Single and paired edits to a nanobody modelled against a pyridoxamine 5'-phosphate oxidase domain protein

The starting design was a 118-residue nanobody (VHH), modelled on a pyridoxamine 5'-phosphate oxidase N-terminal domain-containing protein from a Chloroflexota bacterium. All structures and effects on binding described here came from computational prediction, and none was measured. Residues are numbered sequentially along each chain, not by an antibody scheme.

Target sequence: MIKLTPEIQKYVNNALSDGFPMILCSVDEDNKPSLTYYGSTQVHRNDELAIWVRNPNSGTLNRIANNQNVALLYRNIPEHLGWQFHGRAIIVTDPEVALNIYNNSPKLERDRDPEMLGKALIIELDSVTGRNVEMKR

Starting nanobody: QVQLVESGGGLVQAGGSLRLSCAASGSTSSIRHMGWYRQAPGKQRDFLAVITRRGRALYADSVKGRFTISRDNAKNTAYLQMNSLKVEDTAVYYCAAISPDGRKFNYWGQGTQVTVSS

Structure prediction before any mutation:
Amino acid sequence: MIKLTPEIQKYVNNALSDGFPMILCSVDEDNKPSLTYYGSTQVHRNDELAIWVRNPNSGTLNRIANNQNVALLYRNIPEHLGWQFHGRAIIVTDPEVALNIYNNSPKLERDRDPEMLGKALIIELDSVTGRNVEMKR
Amino acid sequence: QVQLVESGGGLVQAGGSLRLSCAASGSTSSIRHMGWYRQAPGKQRDFLAVITRRGRALYADSVKGRFTISRDNAKNTAYLQMNSLKVEDTAVYYCAAISPDGRKFNYWGQGTQVTVSS
Repeated sequence: MIKLTPEIQKYVNNALSDGFPMILCSVDEDNKPSLTYYGSTQVHRNDELAIWVRNPNSGTLNRIANNQNVALLYRNIPEHLGWQFHGRAIIVTDPEVALNIYNNSPKLERDRDPEMLGKALIIELDSVTGRNVEMKR
Repeated sequence: QVQLVESGGGLVQAGGSLRLSCAASGSTSSIRHMGWYRQAPGKQRDFLAVITRRGRALYADSVKGRFTISRDNAKNTAYLQMNSLKVEDTAVYYCAAISPDGRKFNYWGQGTQVTVSS
């Protein structure tokens, strides 16, 4: 059962402004992992995260098209917080859903993609683990 | 502060066309996106279209091909050209705009009624 707590939602939604942008791991067809910072990582639902990927030609989007499995890492050393998220990433095709994810992204991220050229991802969470946290679907 | 005023609504026969306007006034230099929504009685407000400052437009599937959003930045005005109107397009149409400090549409017009008769 996945239900993100108010604490997790707060820190995830403020990760970029707090100086702790989250890292996404995606895997290519040769099982080679790639790590990428995404400052737009945000809570979408109690069991989902979302990302606005500013570059529509990003390698992340290509990898996800072939393998939806992703992990995300949040780490805030001063607050002694850390969470690993596992899930399946979906490239959003509904224009209204994509617009909402874009608009909920930090201003800094929207300023770097003012024409909304990027793509939205939704991550359906399968597990969340960390200090005194264990959630599984 | 930004104020939005819609105009151009009214009664139109099915198959006809109508052009809505949304004039923005006040602190308009920071408006990035302008959009159109509608709400029929007893229904939730529906997204129709959004346009960026440079003219990139996105449309809901239900109106794609029939409606065209445009804007004139010199006049701070957005337009919605509605063609091939159907009775189910009957609704109150709302203009919306977002400022750089907001995360969602921050400004809404009061709405203009569009009624499509058979």

The nanobody lay across a helical surface and a neighbouring loop of the target. On the helical side, binder Phe47 in the framework rested on target Glu96 and Leu99, and CDR3 placed Phe105 on Leu99 and Ile98 on Asn103. In CDR1, binder His33 lay against target Tyr102 and Met116, with Val50 of CDR2 on Leu99 and Met116. The target loop from Glu115 to Leu117 was held by binder Thr52, Arg54 and Arg56, also in CDR2. Binder Arg32, Gly102 and Arg103 added polar contacts. Each step edited the incumbent, the best design up to that point, and was judged against it.

The first step put lysine in place of binder Arg103 in CDR3 and was predicted to be neutral. Arginine had hydrogen-bonded to the backbone of target Asn104, whereas lysine only grazed Asn103 and Asn104. That bond therefore seemed dispensable, at least with a long, positive side chain retained. The incumbent was unchanged.

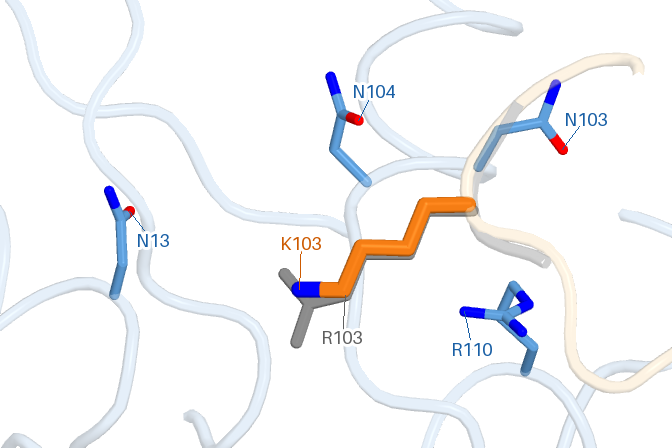
Lysine in place of binder Arg103, with the old side chain in gray, the new in orange, and target Asn13, Asn103, Asn104 and Arg110 in blue. Each close-up shows one of several predicted models, with close polar atoms joined by dashes; some don't hold up in repeat predictions, and the text doesn't count them.

With lysine in place of binder Arg32 in CDR1, the design ranked worse. Arginine had formed a salt bridge with target Asp111 while lying near the like charge of Arg110. The variant could not be placed reliably, so its contacts are unknown. Because lysine kept the charge, the reach or broad hydrogen-bonding group of arginine may have been what mattered.

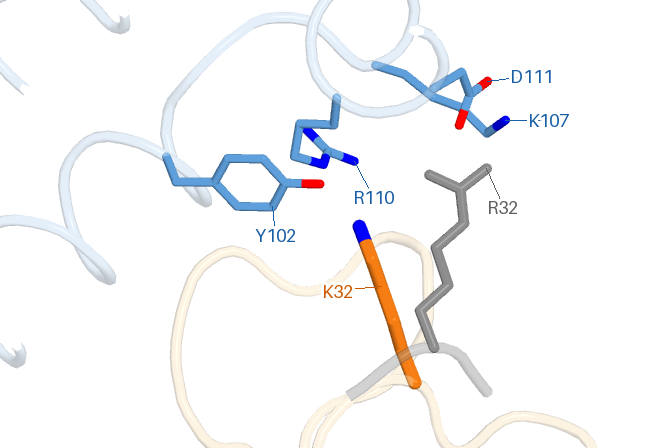
Lysine in place of binder Arg32, with target Tyr102, Lys107, Arg110 and Asp111.

Leucine in place of binder Arg103 was predicted to be harmful, and the resulting complex was too uncertain to interpret. Leucine cannot make the side-chain hydrogen bond to the backbone of target Asn104, but lysine had given that up at no cost. A likelier inference was that a branched hydrocarbon suited this asparagine-rich surface poorly.

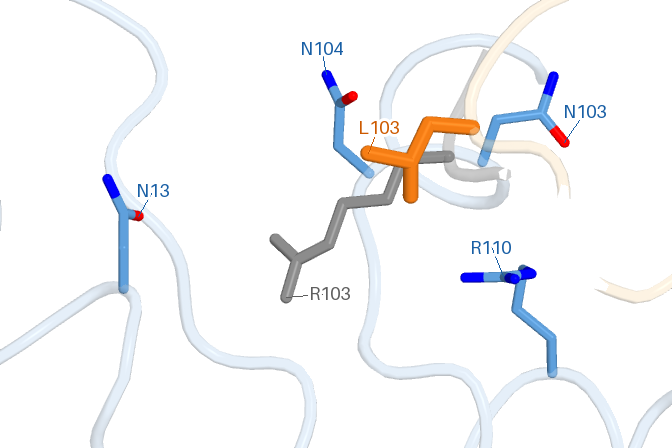
Leucine in place of binder Arg103, with target Asn13, Asn103, Asn104 and Arg110.

Isoleucine in place of binder Thr52 in CDR2 ranked far worse. Threonine had both hydrogen-bonded to target Glu115 and packed against it. Isoleucine keeps the branched shape but exchanges the hydroxyl for a larger nonpolar group, which could cost the bond and crowd the loop. No dependable pose was available to check this.

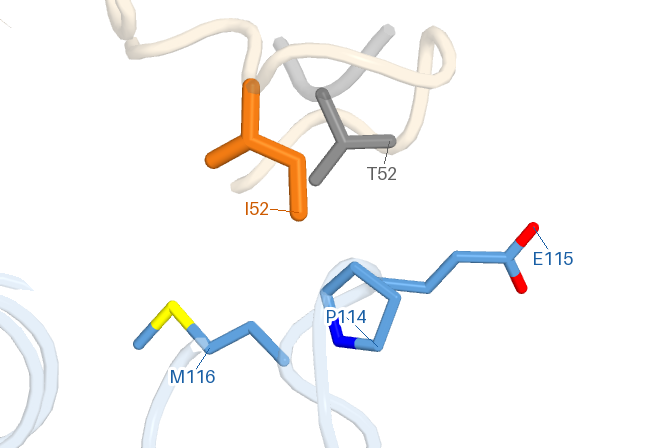
Isoleucine in place of binder Thr52, with target Pro114, Glu115 and Met116.

The next step, serine in place of binder Thr52, was predicted to be strongly deleterious and also left the binding pose uncertain. Serine retains the hydroxyl and lacks only a methyl group. Together, the two replacements suggested that threonine needed both features, the hydroxyl to bond with target Glu115 and the methyl to pack or hold the hydroxyl in position.

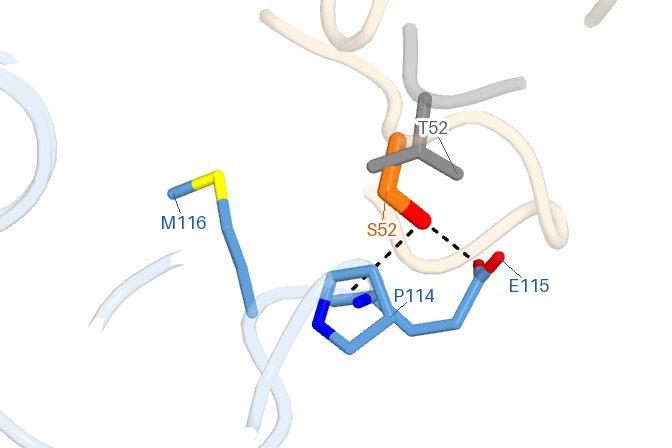
Serine in place of binder Thr52, with target Pro114, Glu115 and Met116.

Tryptophan in place of binder Phe105 in CDR3 was predicted to be beneficial. Both rings lay on target Leu99, so the edit gained no new partner. The larger indole may simply have covered this nonpolar helical residue more fully. The Trp105 design became the incumbent.

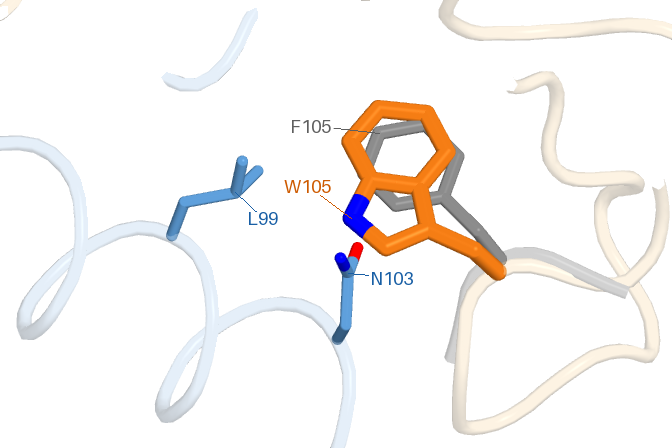
Tryptophan in place of binder Phe105, with target Leu99 and Asn103.

Leucine in place of binder Arg103, now tested alongside Trp105, ranked worse. In this incumbent, arginine only brushed target Asn13, Asn103 and Asn104, and leucine made similarly faint contact with Asn103, Ser105 and Arg110. These contacts did not explain the loss, although it agreed with a preference for a charged side chain in polar surroundings.

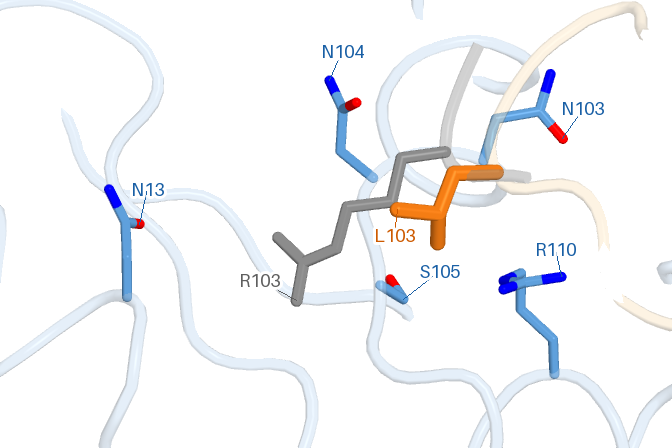
Leucine in place of binder Arg103, with target Asn13, Asn103, Asn104, Ser105 and Arg110.

A step with alanine in place of binder His33 in CDR1 was predicted to be very harmful. The histidine ring had lain against target Tyr102 and Met116, linking the helix and the loop. The variant had no reliable placement, but cutting the ring back to a methyl group would be expected to leave a gap between them.

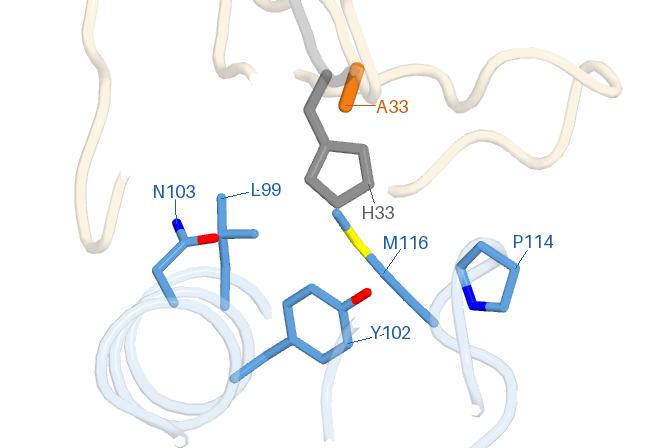
Alanine in place of binder His33, with target Leu99, Tyr102, Asn103, Pro114 and Met116.

Isoleucine in place of binder Thr52 was repeated in the Trp105 incumbent and ranked far worse. Threonine had still been bonded to and packed on target Glu115, and the variant's position was again uncertain. The larger ring in CDR3 apparently could not compensate for disturbing this contact.

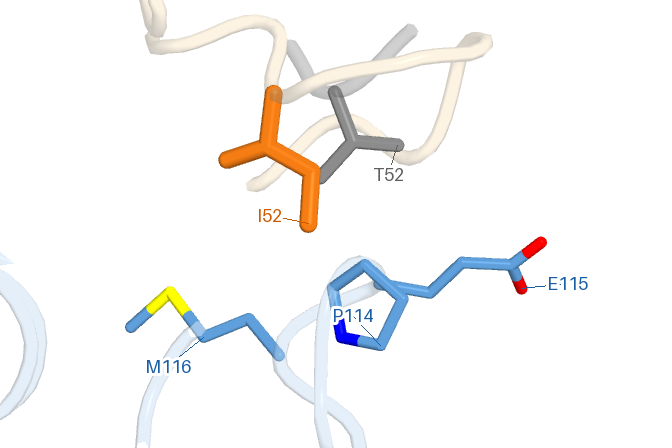
Isoleucine in place of binder Thr52 in the Trp105 design, with target Pro114, Glu115 and Met116.

Histidine in place of binder Arg54 in CDR2 was predicted to be deleterious. It preserved the backbone hydrogen bond and packing with target Glu115 and even added another hydrogen bond to it, while binder Val50 lost its packing on target Met116. The extra bond was thus no guarantee of improvement. Histidine is shorter and mostly uncharged, so weaker attraction to the glutamate was one plausible cause.

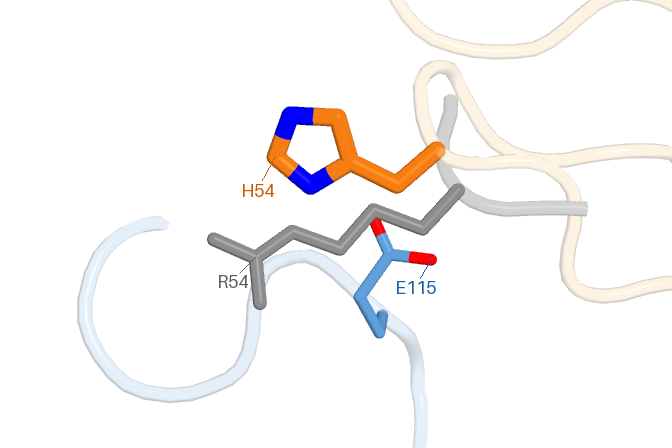
Histidine in place of binder Arg54, with target Glu115.

The following step combined phenylalanine in place of binder His33 with lysine in place of binder Arg103, and the pair ranked better. Phenylalanine kept the contacts with target Tyr102 and Met116 and also reached Leu99, while lysine touched Asn103 and Asn104 only lightly. The surrounding packing shifted: binder Leu58 settled on Met116, whereas Phe47 lost its packing on Leu99, Val50 on Met116 and Ile98 on Asn103. A nonpolar ring plausibly suited this hydrophobic patch, and lysine alone had been neutral in the starting design, but neither edit was isolated in this background. Both were carried forward.

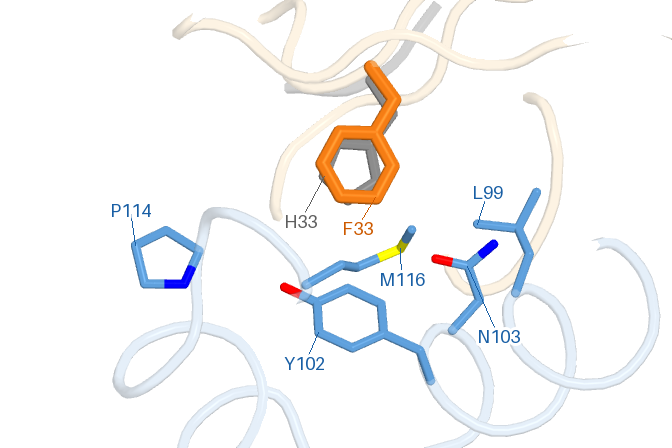
Phenylalanine in place of binder His33, with target Leu99, Tyr102, Asn103, Pro114 and Met116.

Lysine in place of binder Arg54 was predicted to be harmless, though not an improvement, and arginine was retained. The backbone hydrogen bond and packing with target Glu115 were the same for both. Set beside the histidine result, this suggested that the position favored a long, positive side chain, of either kind.

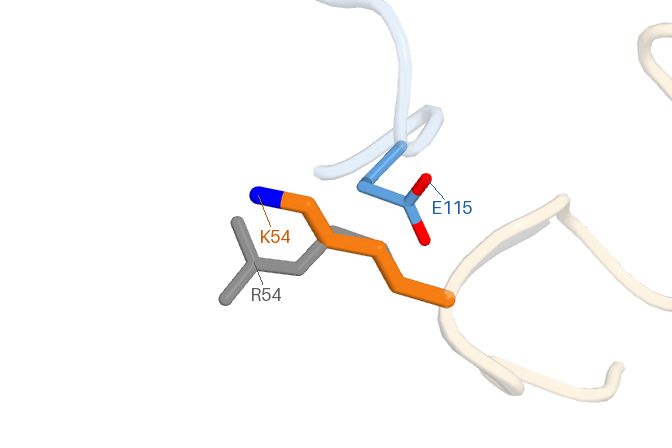
Lysine in place of binder Arg54, with target Glu115.

Alanine in place of binder Gly102 in CDR3 was predicted to be helpful and entered the incumbent. Glycine, whose backbone had bonded to target Arg110 at the start, by now only skimmed Asn103 and Arg110, as did alanine. The change appeared next door, where binder Lys103 came to pack on target Asn103 and Asn104. Alanine allows fewer backbone conformations than glycine and may have steadied the loop in a closer fit.

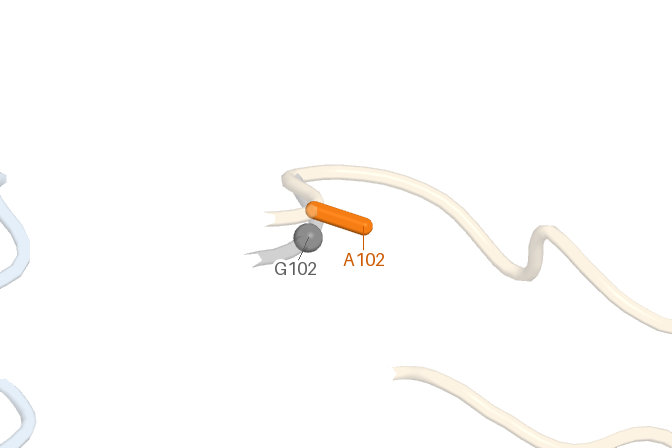
Alanine in place of binder Gly102, with no target residue near enough to be drawn.

With aspartate in place of binder Pro100 in CDR3, the design ranked better and became the incumbent. Both residues hydrogen-bonded to target Arg110 through the backbone. Elsewhere, binder Arg32 gained packing on Arg110, and binder Asp101 lost its packing on target Lys107. A negative charge might suit the neighbourhood of these basic residues, but the aspartate formed no salt bridge, and removing proline could also have let the loop adjust.

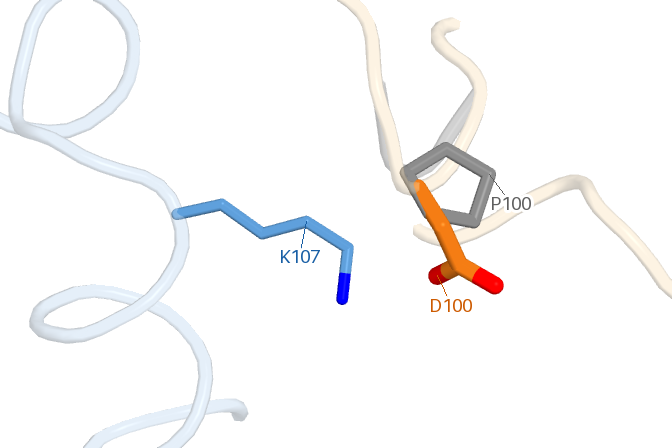
Aspartate in place of binder Pro100, with target Lys107.

Lysine in place of binder Arg54, tested in the Asp100 incumbent, ranked about the same. It again reproduced the backbone hydrogen bond and packing with target Glu115, supporting the view that the two basic residues were interchangeable here. The edit was not adopted.

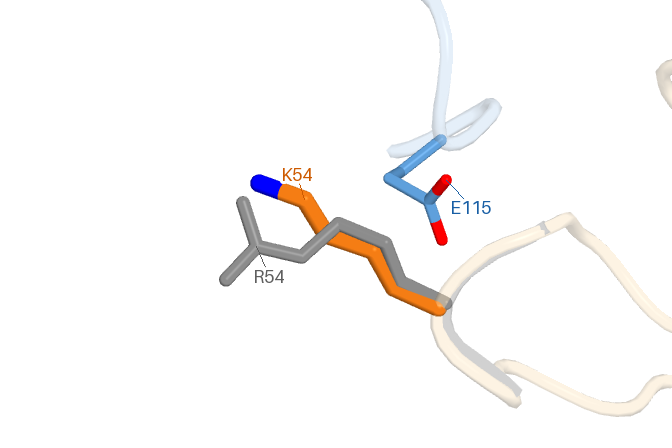
Lysine in place of binder Arg54 in the Asp100 design, with target Glu115.

The best design overall carried Phe33, Asp100, Ala102, Lys103 and Trp105. It ranked far better than the start, and its interface was predicted with confidence. Binder Ile98 again packed on target Asn103, and binder Arg32 now hydrogen-bonded to Asn103 and lay against Arg110, without its original salt bridge to Asp111.

Final nanobody: QVQLVESGGGLVQAGGSLRLSCAASGSTSSIRFMGWYRQAPGKQRDFLAVITRRGRALYADSVKGRFTISRDNAKNTAYLQMNSLKVEDTAVYYCAAISDDAKKWNYWGQGTQVTVSS

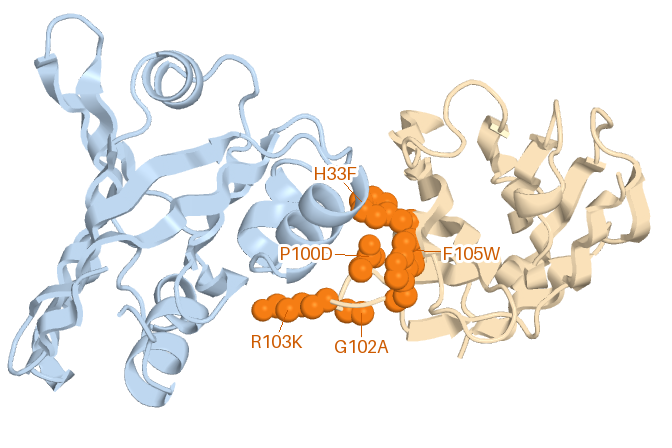
The final complex, with the target in pale blue, the binder in pale orange and the side chains that differ from the start as orange spheres.

For this target, the predictions favored aromatic coverage of the patch formed by Leu99, Tyr102 and Met116. That meant tryptophan at binder position 105 and a ring at 33, where alanine was very costly and phenylalanine improved the design as one of a pair of edits. Binder Phe47, Val50, Leu58 and Ile98 supplied the surrounding packing but were never varied.

At target Glu115, the predictions favored threonine at binder position 52, with neither serine nor isoleucine tolerated, and arginine or lysine over histidine at 54. Binder Arg56, also untested, held the backbone of the same loop. Along target Asn103, Asn104 and Arg110, they favored arginine over lysine at binder position 32, aspartate over proline at 100, alanine over glycine at 102, and a long basic residue at 103. The changes to avoid, by these predictions, were emptying the aromatic patch, altering the threonine on Glu115 and presenting leucine to the asparagine-rich surface.